# Redesigning a minibinder against a Paenibacillus DUF2508 protein

The target is a DUF2508 domain-containing protein from Paenibacillus, possibly a single domain of it.

Target sequence: MQKAALQEQREALAQDKQQLIGEIKKSHQEWIAAQAHFEFALDKDQIDYAIYALEAAEKRYEMLLKQAKQLQINLRDTAMQKEA

Starting binder: SRARLAEFIWRTLQSRPSILSDLADIVDEGDDELIEEVEREFVRIARNAVRLFFQGTGISDAAADQLADEMLANPPPSPEAAEARLEEFLAAN

Predicted starting complex, target first:
Amino acid sequence: MQKAALQEQREALAQDKQQLIGEIKKSHQEWIAAQAHFEFALDKDQIDYAIYALEAAEKRYEMLLKQAKQLQINLRDTAMQKEA
Amino acid sequence: SRARLAEFIWRTLQSRPSILSDLADIVDEGDDELIEEVEREFVRIARNAVRLFFQGTGISDAAADQLADEMLANPPPSPEAAEARLEEFLAAN
Repeated sequence: MQKAALQEQREALAQDKQQLIGEIKKSHQEWIAAQAHFEFALDKDQIDYAIYALEAAEKRYEMLLKQAKQLQINLRDTAMQKEA
Repeated sequence: SRARLAEFIWRTLQSRPSILSDLADIVDEGDDELIEEVEREFVRIARNAVRLFFQGTGISDAAADQLADEMLANPPPSPEAAEARLEEFLAAN
């Protein structure tokens, strides 16, 4: 009973981590797309917009990485809760 | 505009080690493809930003890229240091 519940918890956390990694990869592609605005900026307003867009995309990427690190820690802790 | 670009360059260089470290912590062992892709993106961002800093100055893209690569290898300790390095390169060329 306890082993089945603990295994189910670990599987749910592992699924959450894999889904978040998928979101990180998607956010990475959005970060790449924001660079196109930066590469083709011609005037000051376009440069300013591109910088803001890149900063926002990078911040979202950093946020997702922090969430994934917390899930990795929780997954590790759940594994350490095995009965002797 | 130049000061804003210099600050952006510095912030990008400053964030690189922690982003790569966090990514390495969360991906499965052997998923080097994503890490390598992110490393290439940092190079691309740094090069594009330095090229843009020198837009209209006569500095070649090759020279700008070389400076960007040097800044990636030895990141400036502050946004003011980044701007100073970029301006010194401009004045020398």

All structures and binding effects here are computed predictions, not experimental measurements.

## Round 1: D22K, D25Q and Q55L

Together, D22K, D25Q and Q55L were predicted to weaken binding greatly, so the starting design remained the current lead. Binder Asp22 and Asp25 had formed salt bridges with target Lys69, while binder Gln55 only grazed the target. Removing both acids and placing a positive charge near Lys69 may have hurt, but the variant could not be placed reliably enough to inspect its contacts.

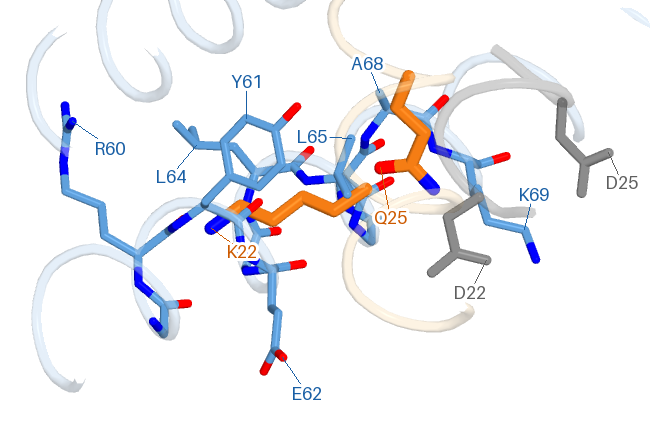
D22K and D25Q near target Leu65 and Lys69, overlaid on the earlier design's pose, with old side chains gray, new ones orange and target residues blue. Here and below, any dashes link polar atoms that lie close in one sampled model; the discussion ignores those that don't recur across predictions.

## Round 2: E41D and A49V

The E41D and A49V variant was predicted to associate less readily than the current lead and was dropped. Binder Glu41 had hydrogen-bonded to target Gln35; the shorter aspartate bonded to target His28 instead. Binder Val49 rested against target Phe38, as alanine had. The lost reach to Gln35 was a plausible cause.

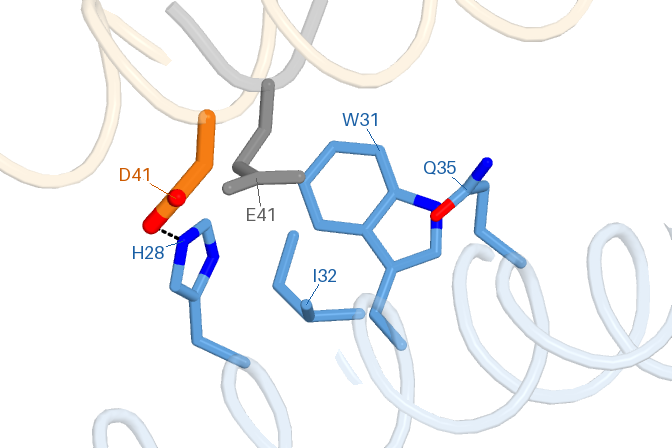
E41D beside target His28, Ile32 and Gln35.

## Round 3: R4I and L52E

Computationally, the binder carrying R4I and L52E bound comparably to the current lead, which stayed. Isoleucine gave up binder Arg4's salt bridges to target Asp48 and Glu55, suggesting they were dispensable. Binder Glu52 kept leucine's packing against target Phe38 and Ile47.

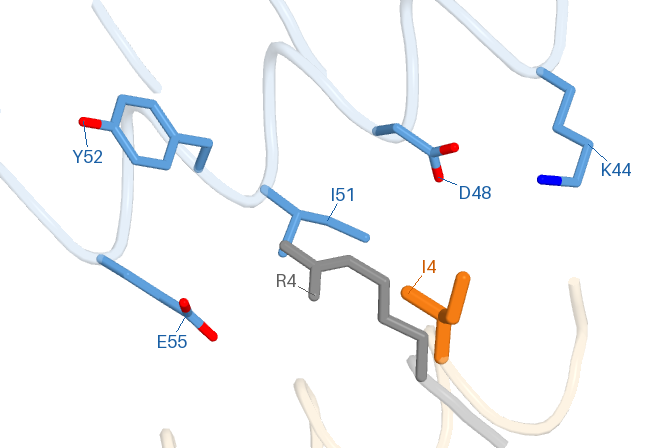
R4I near target Asp48, Ile51 and Glu55.

## Round 4: P17G and D31Q

With P17G and D31Q, predicted association was strongly favored, and this variant became the current lead. Binder position 17 made no lasting target contact before or after, and loop position 31 lost only a glancing touch on target Lys25. Elsewhere, binder Ser18 gained a hydrogen bond to target Glu62, while binder Ser15 lost one to target Glu58. These contacts did not explain so large a gain, though removing a proline from the first helix may have let it settle differently.

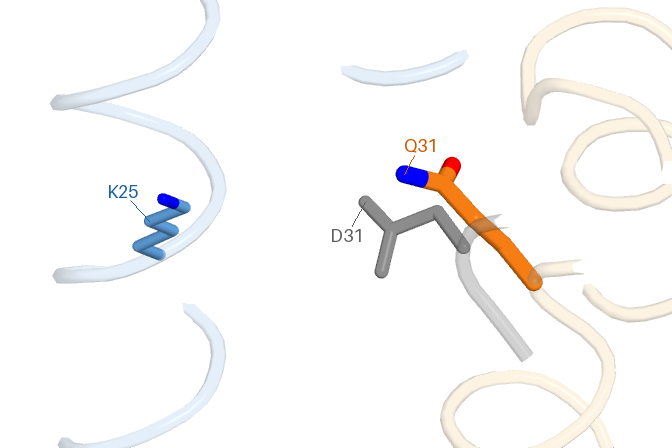
D31Q near target Lys25.

## Round 5: D22T, I26L and Q55R

D22T, I26L and Q55R were predicted to strengthen binding, and all were carried forward. Binder Thr22 gave up aspartate's salt bridge to target Lys69 but removed a negative charge close to target Glu62. Binder Leu26 extended isoleucine's packing on target Ala68 and Lys69 to Leu65 and Leu75, and its backbone hydrogen-bonded to that of Leu75. Binder Arg55 reached the backbone of target Leu42, where glutamine had made no lasting contact. Any of these could have helped.

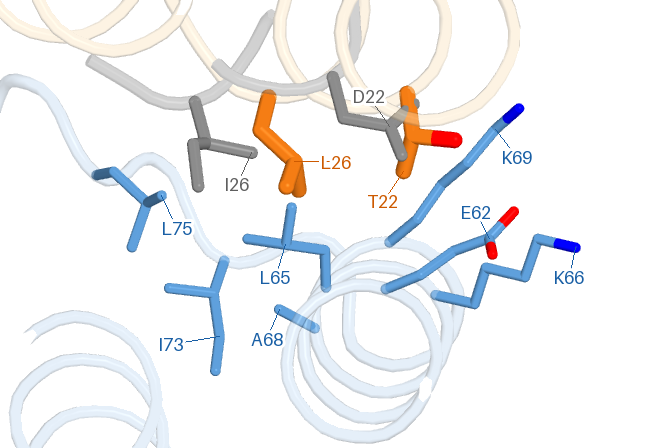
I26L and D22T among target Glu62, Leu65, Lys69 and Leu75.

## Round 6: L26I, V38G and I45W

The L26I, V38G and I45W variant was predicted to associate far less readily than the current lead and was discarded. Binder Ile26 lost leucine's contact with target Leu65 and the backbone bond to target Leu75. In the second helix, Gly38 lost valine's packing on target Trp31, while Trp45 kept isoleucine's partners and added target Phe38. Glycine can loosen a helix and tryptophan can crowd a snug site, so either might have contributed.

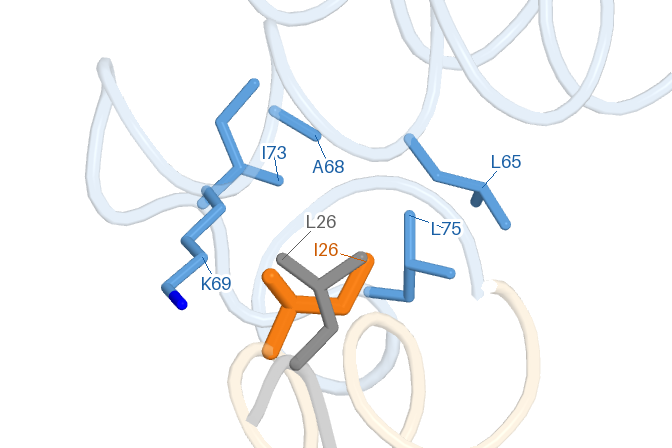
L26I near target Leu65, Ala68, Lys69 and Leu75.

## Round 7: S18T and N48V

In the models, the binder carrying S18T and N48V bound comparably to the current lead and was not kept. Binder Thr18 traded serine's hydrogen bond to target Glu62 for packing, and binder Val48 lay against target Phe38 and Glu39 as asparagine had. Neither site appeared to need a hydrogen bond.

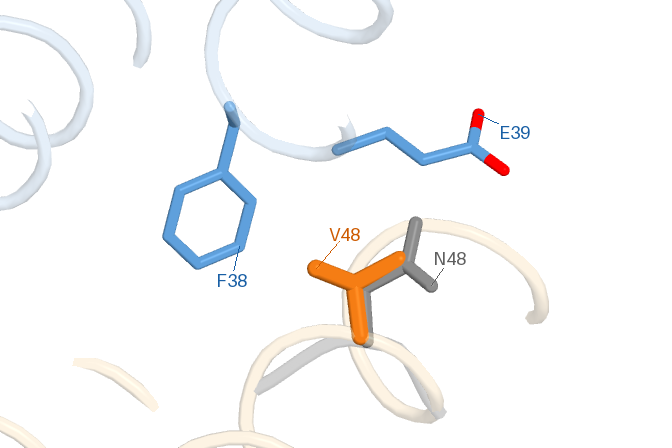
N48V beside target Phe38 and Glu39.

## Round 8: L26S and Q31Y

For the binder carrying L26S and Q31Y, predicted association was on par with the current lead, which stood. Of leucine's partners, binder Ser26 kept only target Leu75, and the backbone bond disappeared. Binder Tyr31 leaned on target Arg76, which glutamine had only brushed, perhaps offsetting the loss.

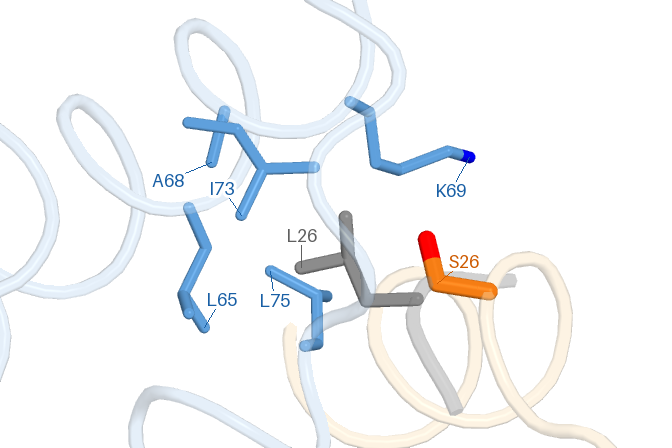
L26S near target Leu65, Ala68, Lys69 and Leu75.

## Round 9: F42Y and L52K

F42Y and L52K were predicted to strengthen binding, making this variant the current lead. Binder Tyr42 preserved phenylalanine's packing on target Trp31 and added a hydrogen bond to target Glu58. Binder Lys52 still lay along target Phe38 and Ile47, but also hydrogen-bonded to the backbone of target Phe38, Glu39 and Ala41, at a helix end where exposed carbonyls suit a positive group. Both replacements added a polar tip while keeping the packing.

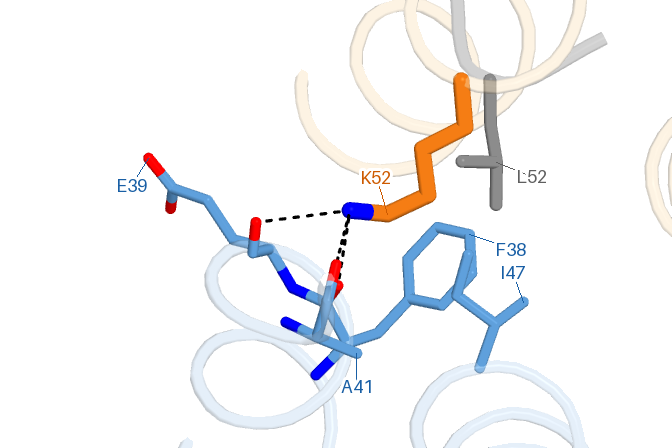
L52K with target Phe38, Glu39, Ala41 and Ile47.

## Round 10: L26A and E29W

The L26A and E29W variant was predicted to associate about as readily as the current lead and was set aside. Binder Ala26 only skimmed the patch around target Leu65 that leucine had covered. Binder Trp29 settled against target Lys17, Ile21 and Gln72, where glutamate had made no lasting contact, so the changes may have cancelled.

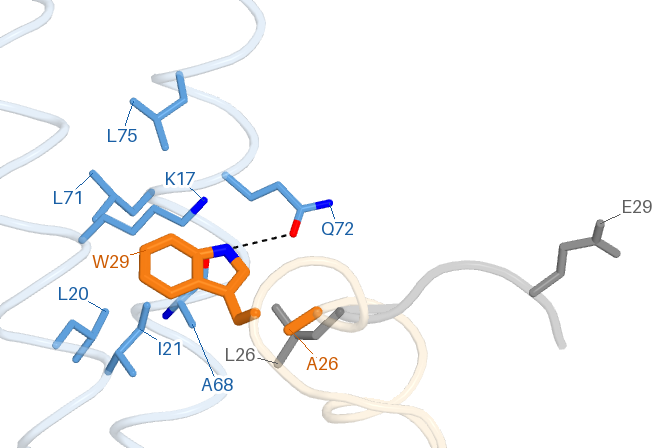
L26A and E29W near target Lys17, Ile21, Ala68 and Gln72.

## Round 11: R4F and L26I

Computationally, the binder carrying R4F and L26I bound much like the current lead, which stayed. Binder Phe4 exchanged arginine's salt bridge to target Asp48 for packing on Asp48 and Ile51, keeping Tyr52. Binder Ile26 lost leucine's hold on target Leu75. Its tolerance here suggested that round 6 had suffered mainly from V38G, I45W or both.

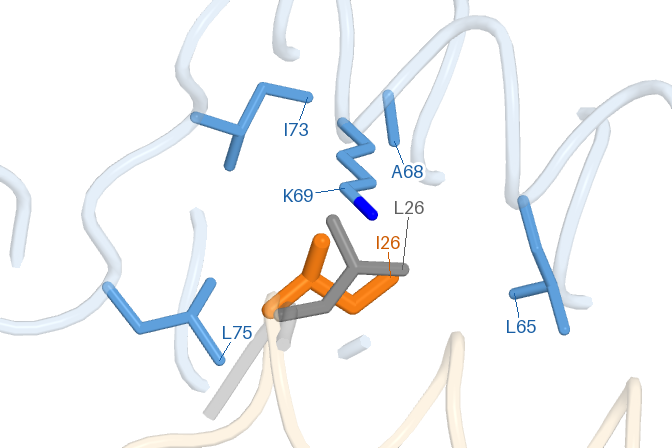
L26I beside target Leu65, Ala68, Lys69 and Leu75.

## Round 12: R4L and R11K

With R4L and R11K, modelled association was level with the current lead, and neither was adopted. Binder Leu4 lay against target Asp48, Ile51 and Tyr52 without arginine's salt bridge. Binder Lys11 kept the positive charge, and with it the salt bridge to target Glu55.

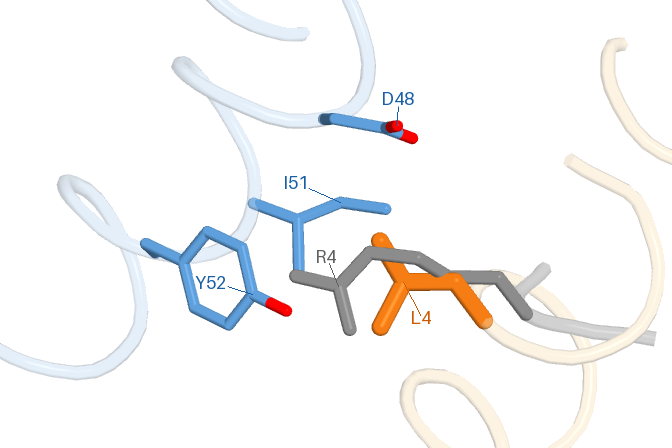
R4L beside target Asp48, Ile51 and Tyr52.

## Round 13: L34I and A49S

L34I and A49S were predicted to leave binding essentially unchanged and were not retained. Binder Leu34 had only grazed target His28, Tyr61 and Leu75; isoleucine instead met Ala84 at the target's tail. Binder Ser49, still small, sat against target Phe38 as alanine had.

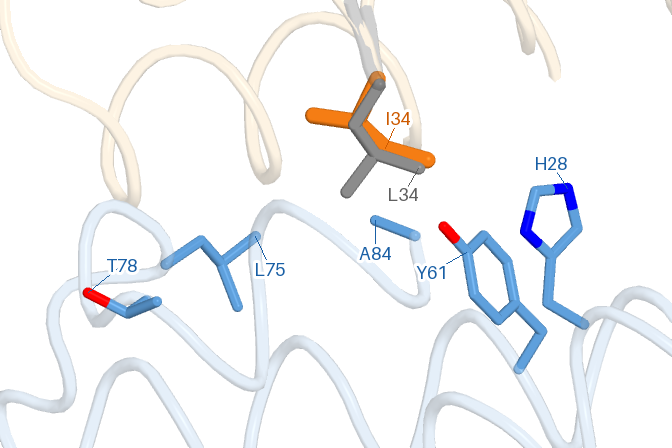
L34I with target His28, Tyr61, Leu75 and Ala84.

## Round 14: S18E and L26Q

The S18E and L26Q variant was expected to associate about as readily as the current lead, which held. Binder Glu18 replaced serine's hydrogen bond with a like charge near target Glu62. Binder Gln26 lost much of leucine's packing but hydrogen-bonded to the backbone of target Ile73 and Leu75, so this loop apparently accepted a polar partner too.

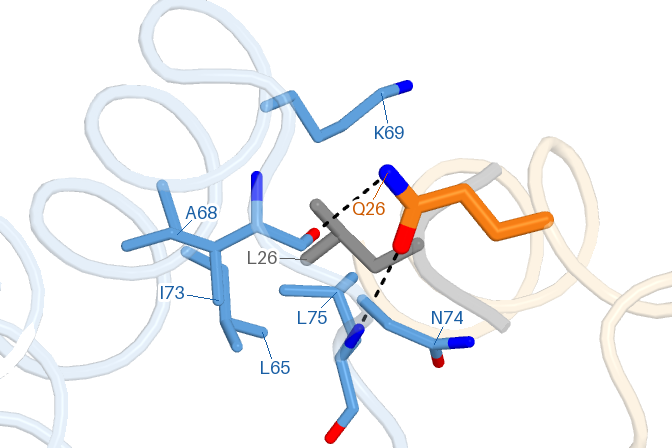
L26Q near target Leu65, Ile73 and Leu75.

## Round 15: Y42F and K52R

Computationally, the binder carrying Y42F and K52R bound unfavorably compared with the current lead and was dropped. Binder Phe42 stayed on target Trp31 but lost tyrosine's contacts with Glu58. Binder Arg52 preserved lysine's backbone hydrogen bonds, though not its packing on target Glu39. Binder Glu41 also lost its bond to target Gln35. The missing tyrosine hydroxyl seemed the likelier cause, but was not tested alone.

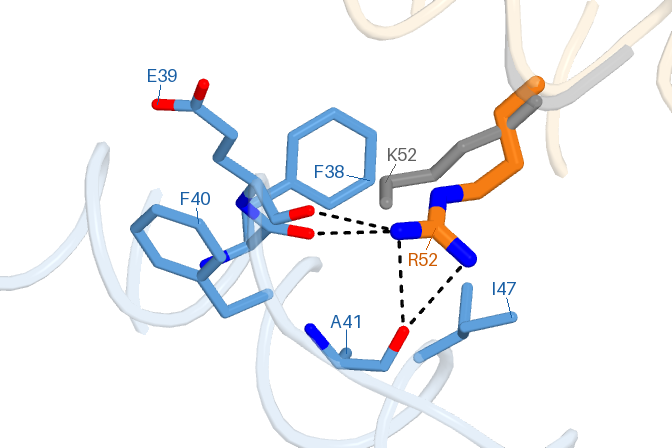
K52R with target Phe38, Glu39, Ala41 and Ile47.

## Round 16: R4F and K52L

For the binder carrying R4F and K52L, predicted association was on par with the current lead, which remained. Binder Phe4 again swapped a salt bridge for packing. Binder Leu52 lost lysine's backbone hydrogen bonds while staying against target Phe38 and Ile47. This hinted that Tyr42 had mattered more than Lys52 in round 9, although Phe4 could have masked a loss.

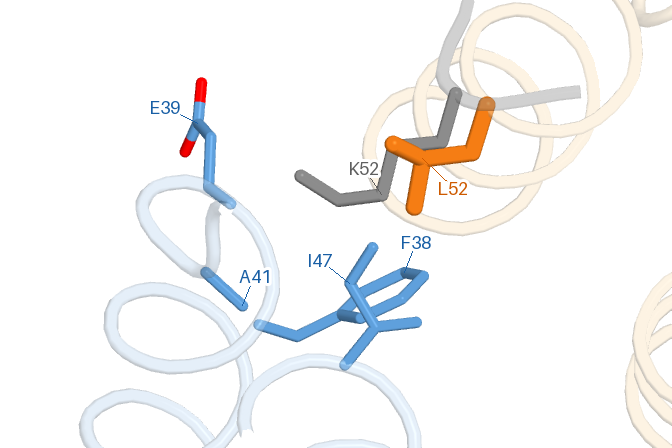
K52L near target Phe38, Glu39, Ala41 and Ile47.

## Round 17: R11E and I19M

R11E and I19M were predicted to leave binding about the same and were not carried forward. Binder Glu11 turned arginine's salt bridge with target Glu55 into a pairing of like charges. Binder Met19 kept isoleucine's contacts with target Tyr61 and Glu62 but exchanged Glu58 for Trp31. Either the new packing compensated or the salt bridge contributed little.

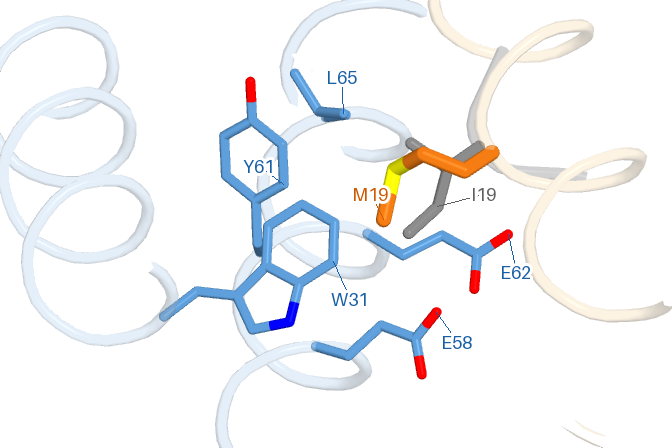
I19M among target Trp31, Glu58, Tyr61 and Glu62.

## Round 18: R4N and A49I

The R4N and A49I variant was predicted to associate about as readily as the current lead, which stayed. Binder Asn4 hydrogen-bonded to target Asp48 in place of arginine's salt bridge, and binder Ile49 met target Phe38 as alanine had. Tolerance of this larger branched residue pointed to E41D as the likelier problem in round 2.

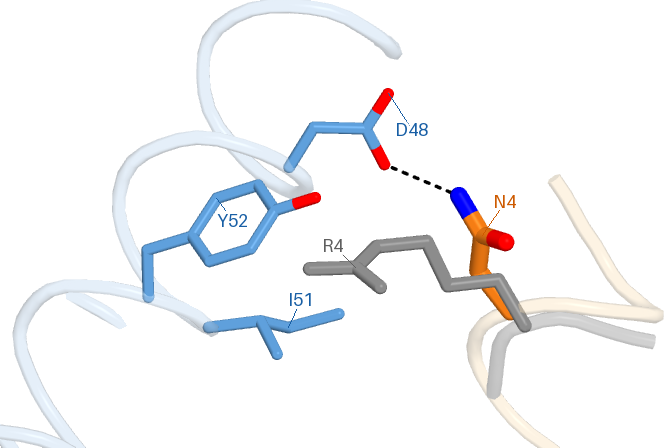
R4N near target Asp48, Ile51 and Tyr52.

## The final design

The best design came from round 9 and carried P17G, D22T, I26L, D31Q, F42Y, L52K and Q55R. It was predicted to bind far better than the start, with a confidently modelled interface.

Final binder: SRARLAEFIWRTLQSRGSILSTLADLVDEGQDELIEEVEREYVRIARNAVRKFFRGTGISDAAADQLADEMLANPPPSPEAAEARLEEFLAAN

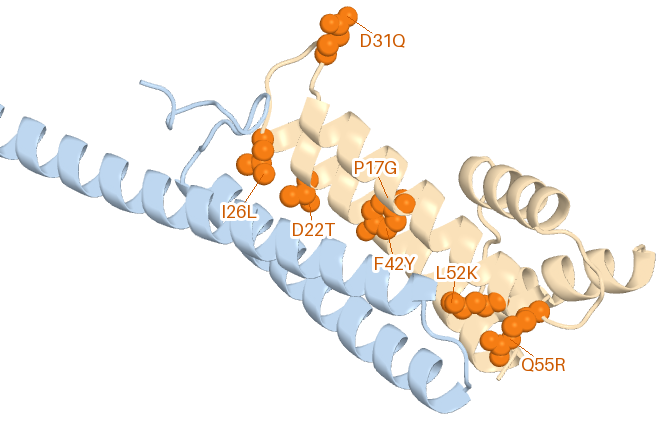
The final complex, with the target pale blue, the binder pale orange and side chains that differ from the start as orange spheres.

## What this target wants

The predictions favor hydrophobic packing around target Trp31, Phe38 and Leu54, supplied by binder Phe8, Val38, Tyr42 and Ile45, with Ile19 and Leu23 covering target Tyr61 and Leu65. Phe8 and Leu23 were never varied, so their importance is inferred from contacts alone.

Around that core, the models favor polar groups with enough reach: tyrosine at binder position 42 for target Glu58, and glutamate at 41 for target His28 and Gln35. Neutral Thr22 near target Glu62, Asp25 facing target Lys69 and Arg55 at the target's Leu42 loop complete the preferred arrangement. Gly17 and Gln31 came with the largest predicted gain, for unclear reasons.

Binder positions 4, 18, 26, 49 and 52 look permissive, although everything tried at 52 kept its packing on target Phe38 and Ile47. The predictions argue against removing both acids near target Lys69 while adding a lysine, shortening Glu41, removing Tyr42's hydroxyl, or combining glycine at 38 with tryptophan at 45. Each of these warnings is an inference from replacements made in combination.